Biochemist: The target is ribosome recycling factor from the Patescibacteria group: MTYQDIIKRVTPELEELISRLSAEMIKMRTGRADPSLIADIKVNCFGQEFPLKQLAVVSASGQKEILIQPWDVSYLEPILSSLSRSSLGSGLSAEKNLIRLSLPPLTEEYRKNFLRILSEKTEEQRVVIRKIRERIWKEIQAGEKEGSIREDDKFRGKEELDKLVKKYNEKIEEMAEKKKKEVME

The starting minibinder is: SREADDELMERTERLYEEYSIEKGGIIAAYKKGKISKEEALKRLKKLMEKNRKKMEKAMRDYLRRQ

The structures and binding changes we discuss are computed predictions, not measurements.

In the first mutant, binder Glu13 goes to Ala, Arg52 to Lys and Leu63 to Asn. Glu13 forms a salt bridge with target Lys96, while Arg52 rests against target Trp71 and Leu63 against Ser61. Would the predicted complex be more or less stable?

Structural biologist: Much less stable, with no reliable placement of the binder. Losing a charge pair and changing the packing side chains could each matter, but their effects can't be separated. The starting design remains the running best.

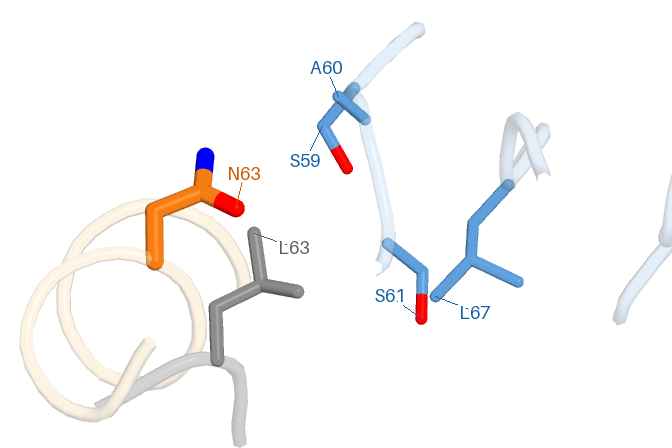
Leu63 to Asn near target Ser59, Ala60, Ser61 and Leu67, with the old side chain gray, the new one orange and target residues blue. Dashes in these pictures mark polar contacts in a single prediction; the text counts only contacts that most of the models share.

Biochemist: On the binder's second helix, Met55 lies against target Gln69 and Trp71, which Glu56 grazes along with Val57. Any predicted penalty from Met55 to Phe with Glu56 to Lys?

Structural biologist: Yes, a large one, and the binding geometry becomes uncertain. A rigid ring may not fit where methionine can bend, though the charge reversal could also be responsible.

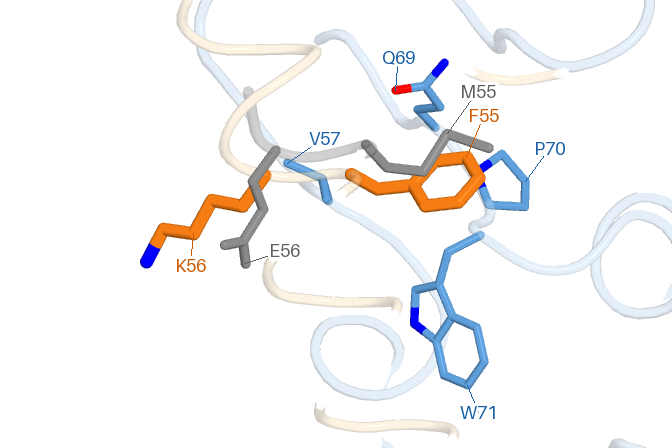
Met55 to Phe and Glu56 to Lys, with target Val57, Gln69, Pro70 and Trp71.

Biochemist: Asp5, on the binder's first helix, makes a salt bridge with target Arg100. Is the target expected to be bound less tightly after Asp5 to Glu?

Structural biologist: Yes, less tightly, and no dependable pose emerges. The charge is unchanged, so I infer that side-chain length matters here.

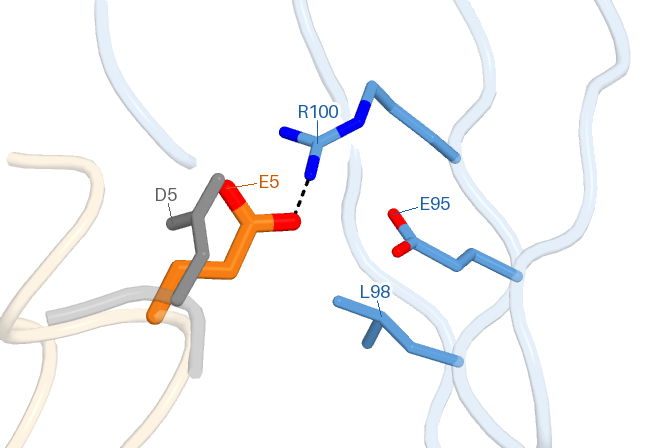
Asp5 to Glu, with target Glu95, Leu98 and Arg100.

Biochemist: Binder Met48, on the second helix, only brushes target Tyr75. Does Met48 to Phe make the binder stick better in the model?

Structural biologist: Yes, predicted binding improves. Phe48 packs against target Trp71, and that aromatic contact plausibly outweighs the hydrogen bond lost between binder Tyr19 and target Asp72. This mutant becomes the running best.

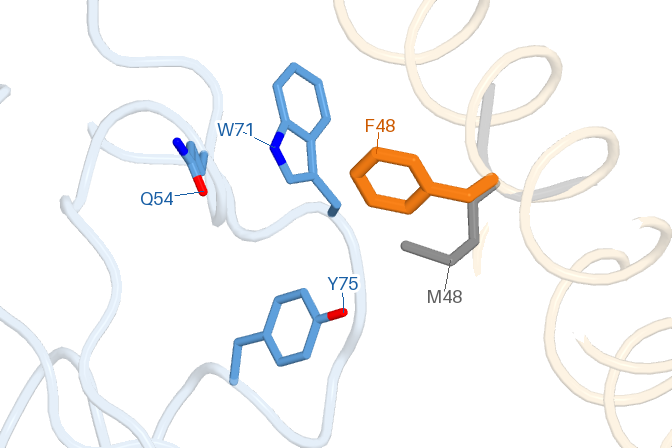
Met48 to Phe, with target Gln54, Trp71 and Tyr75.

Biochemist: Binder Tyr19 still leans on target Asp72, and Phe48 on Trp71. Tell me if Tyr19 to Phe, with Phe48 back to Met, compromises predicted binding.

Structural biologist: Yes, severely. Phe19 stays against target Asp72, but Met48 finds no lasting partner. Giving up the aromatic contact probably explains part of it, and the missing hydroxyl may add to the cost.

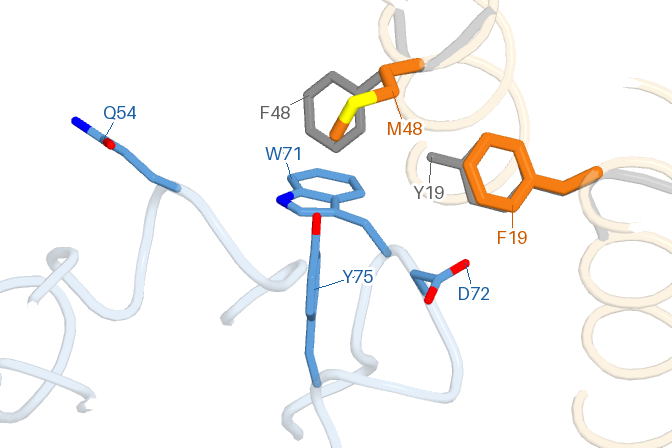
Tyr19 to Phe and Phe48 to Met, with target Gln54, Trp71, Asp72 and Tyr75.

Biochemist: Binder Phe48 and Arg52 both sit against target Trp71, and Leu63 against Ser61. Are Phe48 to Ser, Arg52 to Gln and Leu63 to Asp together likely to strengthen binding?

Structural biologist: No, they probably weaken it greatly, and the model can't settle on a complex. Smaller side chains would cover less of the tryptophan, and aspartate replaces a greasy contact with a charge. Any of these could contribute.

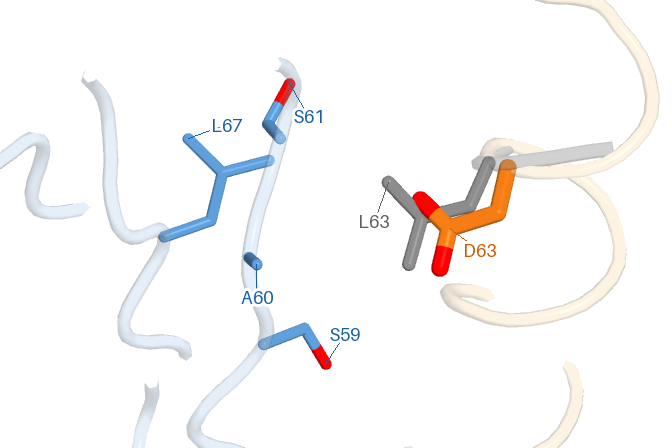
Leu63 to Asp, with the mutant laid onto the earlier design's pose, near target Ser59, Ala60, Ser61 and Leu67.

Biochemist: Take binder Asp5, the partner of target Arg100. With Asp5 to Tyr, would the modelled complex be more or less stable?

Structural biologist: Far less stable, with no trustworthy pose. Tyrosine is bulky and can't form the salt bridge. Alongside the glutamate result, this suggests the site wants both negative charge and a short reach.

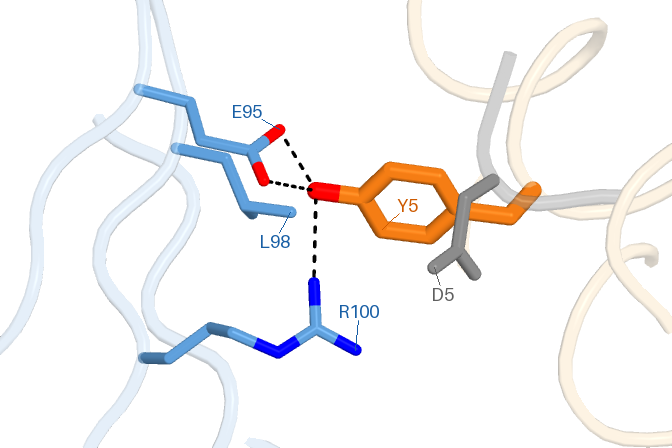
Asp5 to Tyr, with target Glu95, Leu98 and Arg100.

Biochemist: Binder Arg2 pairs with target Glu95, Thr12 touches Gln69, and Met55 touches Trp71. Any computed penalty from Arg2 to Leu, Thr12 to Ile and Met55 to Phe?

Structural biologist: Yes, a heavy one, and the binder's position is unresolved. Leucine can't keep the salt bridge, and isoleucine puts more nonpolar bulk beside a polar amide. Phe55 is again suspect, but it isn't isolated.

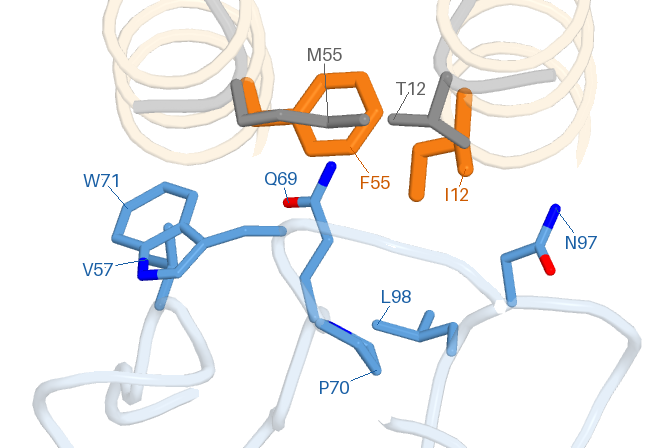
Met55 to Phe and Thr12 to Ile, with target Val57, Gln69, Pro70, Trp71, Asn97 and Leu98.

Biochemist: Binder Tyr16 hydrogen-bonds to target Gln69 and the Pro70 backbone, and nestles among Pro70, Asp72, Val73 and Asn97. Binder Tyr19 contacts target Asp72, and Glu56 contacts Trp71. Is the target predicted to be bound less tightly after Tyr16 to Leu, Tyr19 to Lys and Glu56 to Val?

Structural biologist: Yes, much less tightly. Leu16 retains only target Asn97. Lys19 gains a salt bridge to target Asp72 and a hydrogen bond to the Trp71 backbone, and Val56 still meets Trp71. However, binder Lys23 loses its salt bridge to Asp72, Phe48 leaves Trp71, and Asn51 loses its bond to that tryptophan's backbone. The new polar contacts apparently can't make up for these losses.

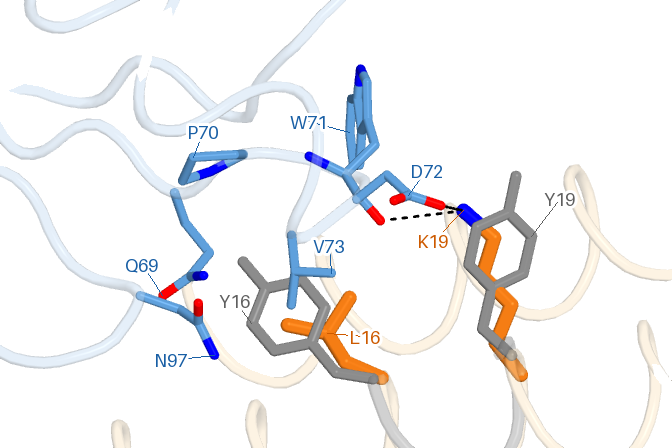
Tyr16 to Leu and Tyr19 to Lys, with target Gln69, Pro70, Trp71, Asp72, Val73 and Asn97.

Biochemist: Binder Asp5 and Glu13 pair with target Arg100 and Lys96 respectively, and Tyr19 rests on Asp72. Do Asp5 to Phe, Glu13 to Asp and Tyr19 to Phe improve modelled binding?

Structural biologist: No, they make it far worse, leaving no convincing arrangement. Removing the charge at position 5 fits the earlier results, though the shorter Asp13 and the missing hydroxyl may share responsibility.

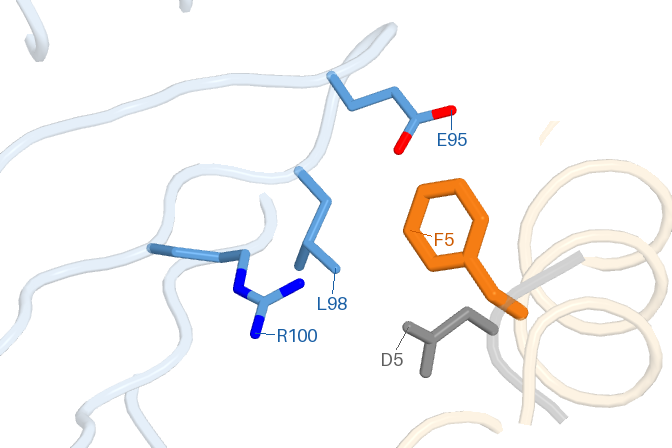
Asp5 to Phe, with target Glu95, Leu98 and Arg100.

Biochemist: On the binder's first helix, Met9 lies against target Glu95, Lys96 and Leu98, while Ser20 has no regular target contact. Tell me if Met9 to Leu with Ser20 to Gly compromises predicted binding.

Structural biologist: It doesn't; it strengthens it. Leu9 keeps the same neighbors, and Gly20 stays clear of the target. Binder Tyr62 gains a hydrogen bond to target Arg100, although binder Asp6 now approaches the like-charged Glu95. The less flexible leucine may seat the helix better, but neither substitution can be credited alone. Both enter the running best.

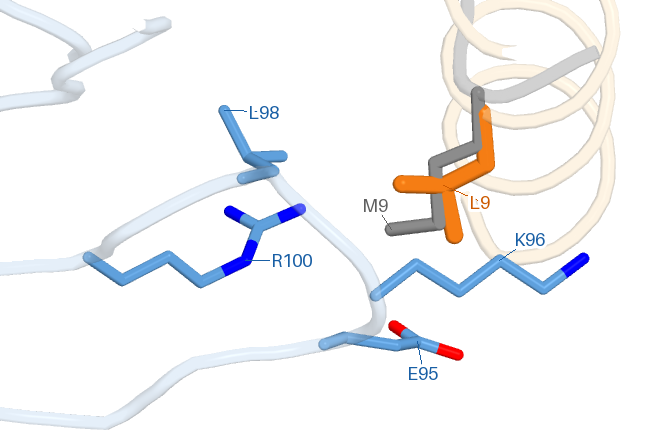
Met9 to Leu, with target Glu95, Lys96, Leu98 and Arg100.

Biochemist: Binder Tyr16 still has its hydrogen bonds to target Gln69 and the Pro70 backbone, and its packing around them. Is Tyr16 to Phe likely to strengthen binding?

Structural biologist: No, it probably weakens it sharply. The ring stays against target Asp72, Val73 and Asn97, but those hydrogen bonds and the Pro70 packing vanish. Binder Tyr62 also loses its bond to target Arg100, while Tyr19 regains its bond to Asp72 and Met55 touches Gln69. Only a hydroxyl is removed, so that group appears to be an anchor.

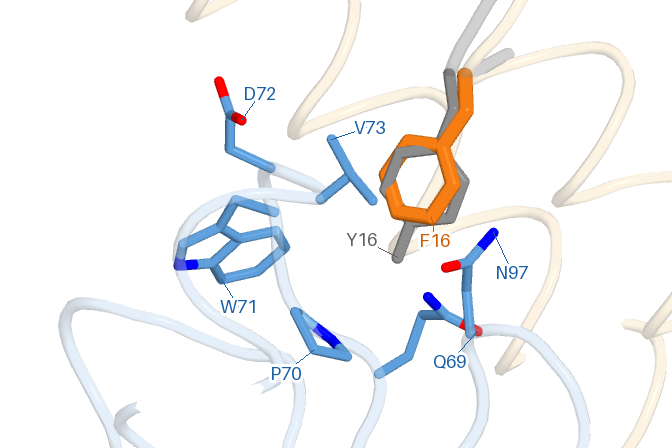
Tyr16 to Phe, with target Gln69, Pro70, Trp71, Asp72, Val73 and Asn97.

Biochemist: Binder Leu8, on the first helix, just skims target Leu98, while Glu18 and Lys45 make no consistent target contact. With Leu8 to Tyr, Glu18 to Lys and Lys45 to Met, would the predicted complex be more or less stable?

Structural biologist: More stable. Tyr8 packs against target Leu98 and Gln69 and hydrogen-bonds to the latter. A ring with a polar tip suits that mixed surface, making it the likeliest cause, although Lys18 and Met45 could act indirectly without touching the target. All three join the running best.

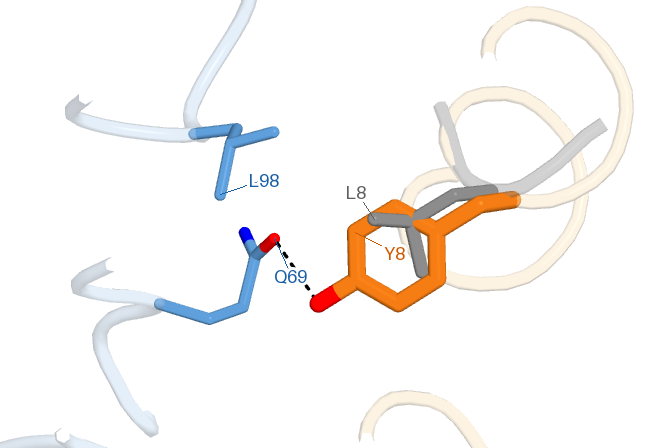
Leu8 to Tyr, with target Gln69 and Leu98.

Biochemist: Binder Arg2 pairs with target Glu95, Glu13 now rests on Lys96 and hydrogen-bonds to Asn97, and Tyr19 touches Asp72. Any predicted penalty from Arg2 to Gln, Glu13 to Leu and Tyr19 to Phe?

Structural biologist: Yes, a large one. Gln2 disengages, Leu13 hardly reaches target Asn97, and Phe19 remains on Asp72. Binder Asp5 loses its salt bridge to target Arg100, and Leu9 and Asp6 draw away from Glu95. Binder Glu56 picks up target Val57, but the start of the first helix seems to loosen without its polar ties.

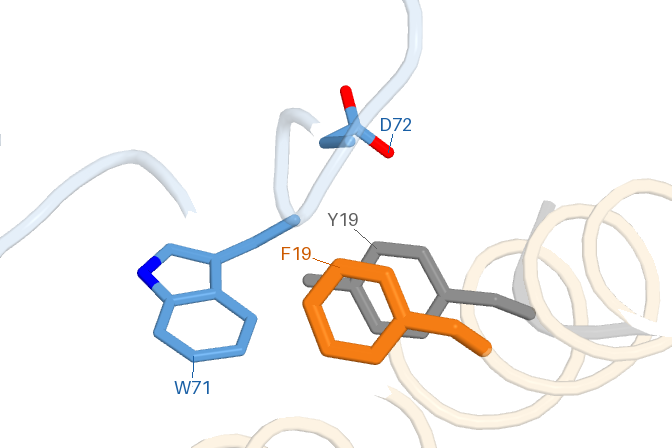
Tyr19 to Phe, with target Trp71 and Asp72.

Biochemist: Binder Tyr16 is bonded to target Gln69 and Pro70, and Met55 lies on Trp71. Is the target expected to be bound less tightly after Tyr16 to Met and Met55 to Phe?

Structural biologist: Yes, far less tightly, and the pose is in doubt. Methionine lacks tyrosine's ring and hydroxyl, which could be explanation enough, so the cost of Phe55 itself remains unknown.

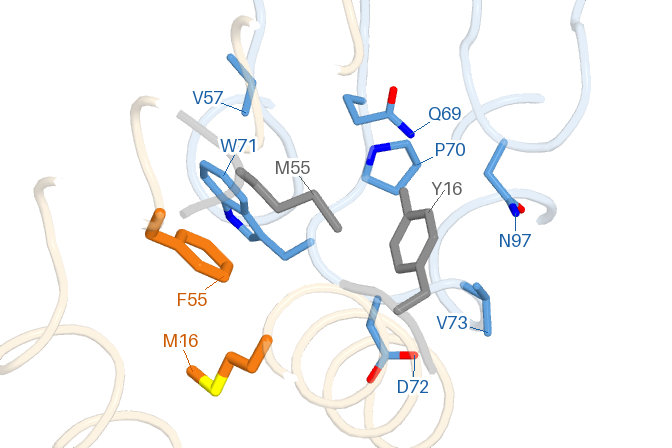
Tyr16 to Met and Met55 to Phe, with the mutant laid onto the earlier design's pose, near target Val57, Gln69, Pro70, Trp71, Asp72, Val73 and Asn97.

Biochemist: Binder Leu9 contacts target Glu95 and Leu98, Glu13 engages Lys96 and Asn97, and Met55 meets Trp71. Do Leu9 to Lys, Glu13 to Gln and Met55 to Leu make the modelled binder stick better?

Structural biologist: No, predicted binding gets worse. Lys9 forms a salt bridge with target Glu95, but binder Arg2 loses its own, so this looks like an exchange rather than a gain. Gln13 only grazes target Lys96, while Leu55 keeps Trp71. Binder Tyr16 also loses its packing on target Pro70, and Asp6 moves away from Glu95.

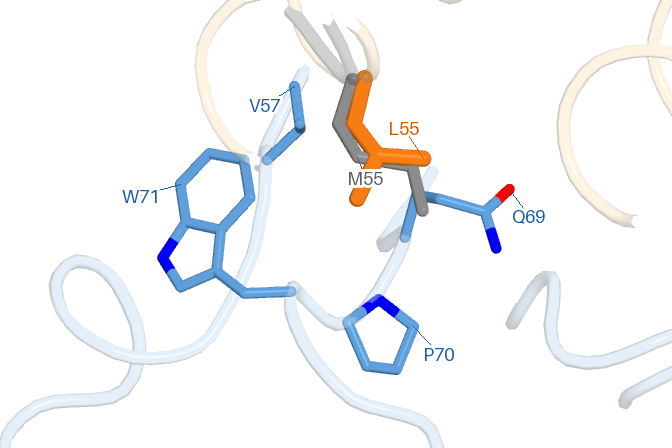
Met55 to Leu, with target Val57, Gln69, Pro70 and Trp71.

Biochemist: Met59, on the binder's second helix, lies across the target's strands at Val57, Ser59 and Leu67. Tell me if Met59 to Phe compromises predicted binding.

Structural biologist: Yes, severely, and no credible pose is found. Both residues are hydrophobic, so shape is the likely problem: methionine can adapt to a surface that a stiff ring may crowd.

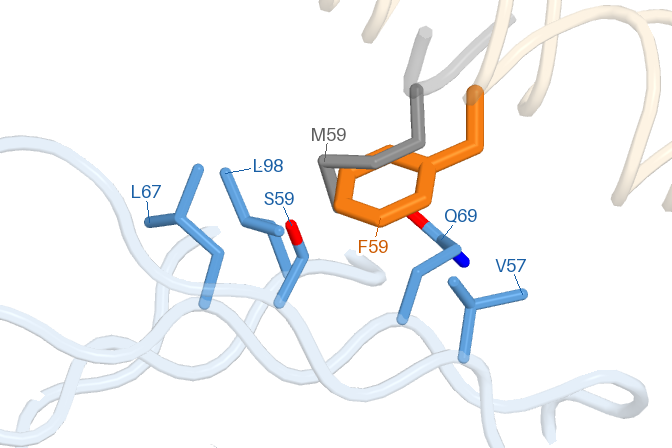
Met59 to Phe, with target Val57, Ser59, Leu67, Gln69 and Leu98.

Biochemist: Which design comes out best overall?

Structural biologist: The one carrying Leu8 to Tyr, Met9 to Leu, Glu18 to Lys, Ser20 to Gly, Lys45 to Met and Met48 to Phe. It has a confidently modelled interface and is predicted to bind far better than the starting design: SREADDEYLERTERLYEKYGIEKGGIIAAYKKGKISKEEALKRLMKLFEKNRKKMEKAMRDYLRRQ

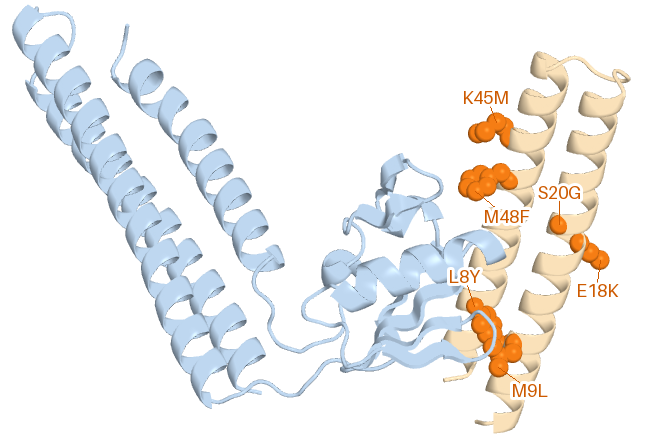
The whole final complex, with the target pale blue, the binder pale orange and side chains that differ from the start as orange spheres.

Biochemist: So what does this target want from a binder?

Structural biologist: On the binder's first helix, the predictions favor tyrosine at 16, bonding to target Gln69 and the Pro70 backbone, and a short acid at 5, facing target Arg100. With less certainty, because they never change alone, they favor Tyr8 and Leu9 over target Leu98, Arg2 opposite Glu95, Glu13 beside Lys96 and Asn97, and Tyr19 against Asp72.

On the second helix, they favor an aromatic ring at 48 against target Trp71, which binder Asn51, Arg52, Met55 and Glu56 also surround, and flexible methionine at 59 over target Val57 and Leu67.

They argue against removing the Tyr16 hydroxyl, lengthening or neutralizing Asp5, and putting phenylalanine at 59 or, more tentatively, at 55. Added rings are favored where the original side chain scarcely reaches the target, while a new salt bridge offers little if existing contacts are lost in exchange.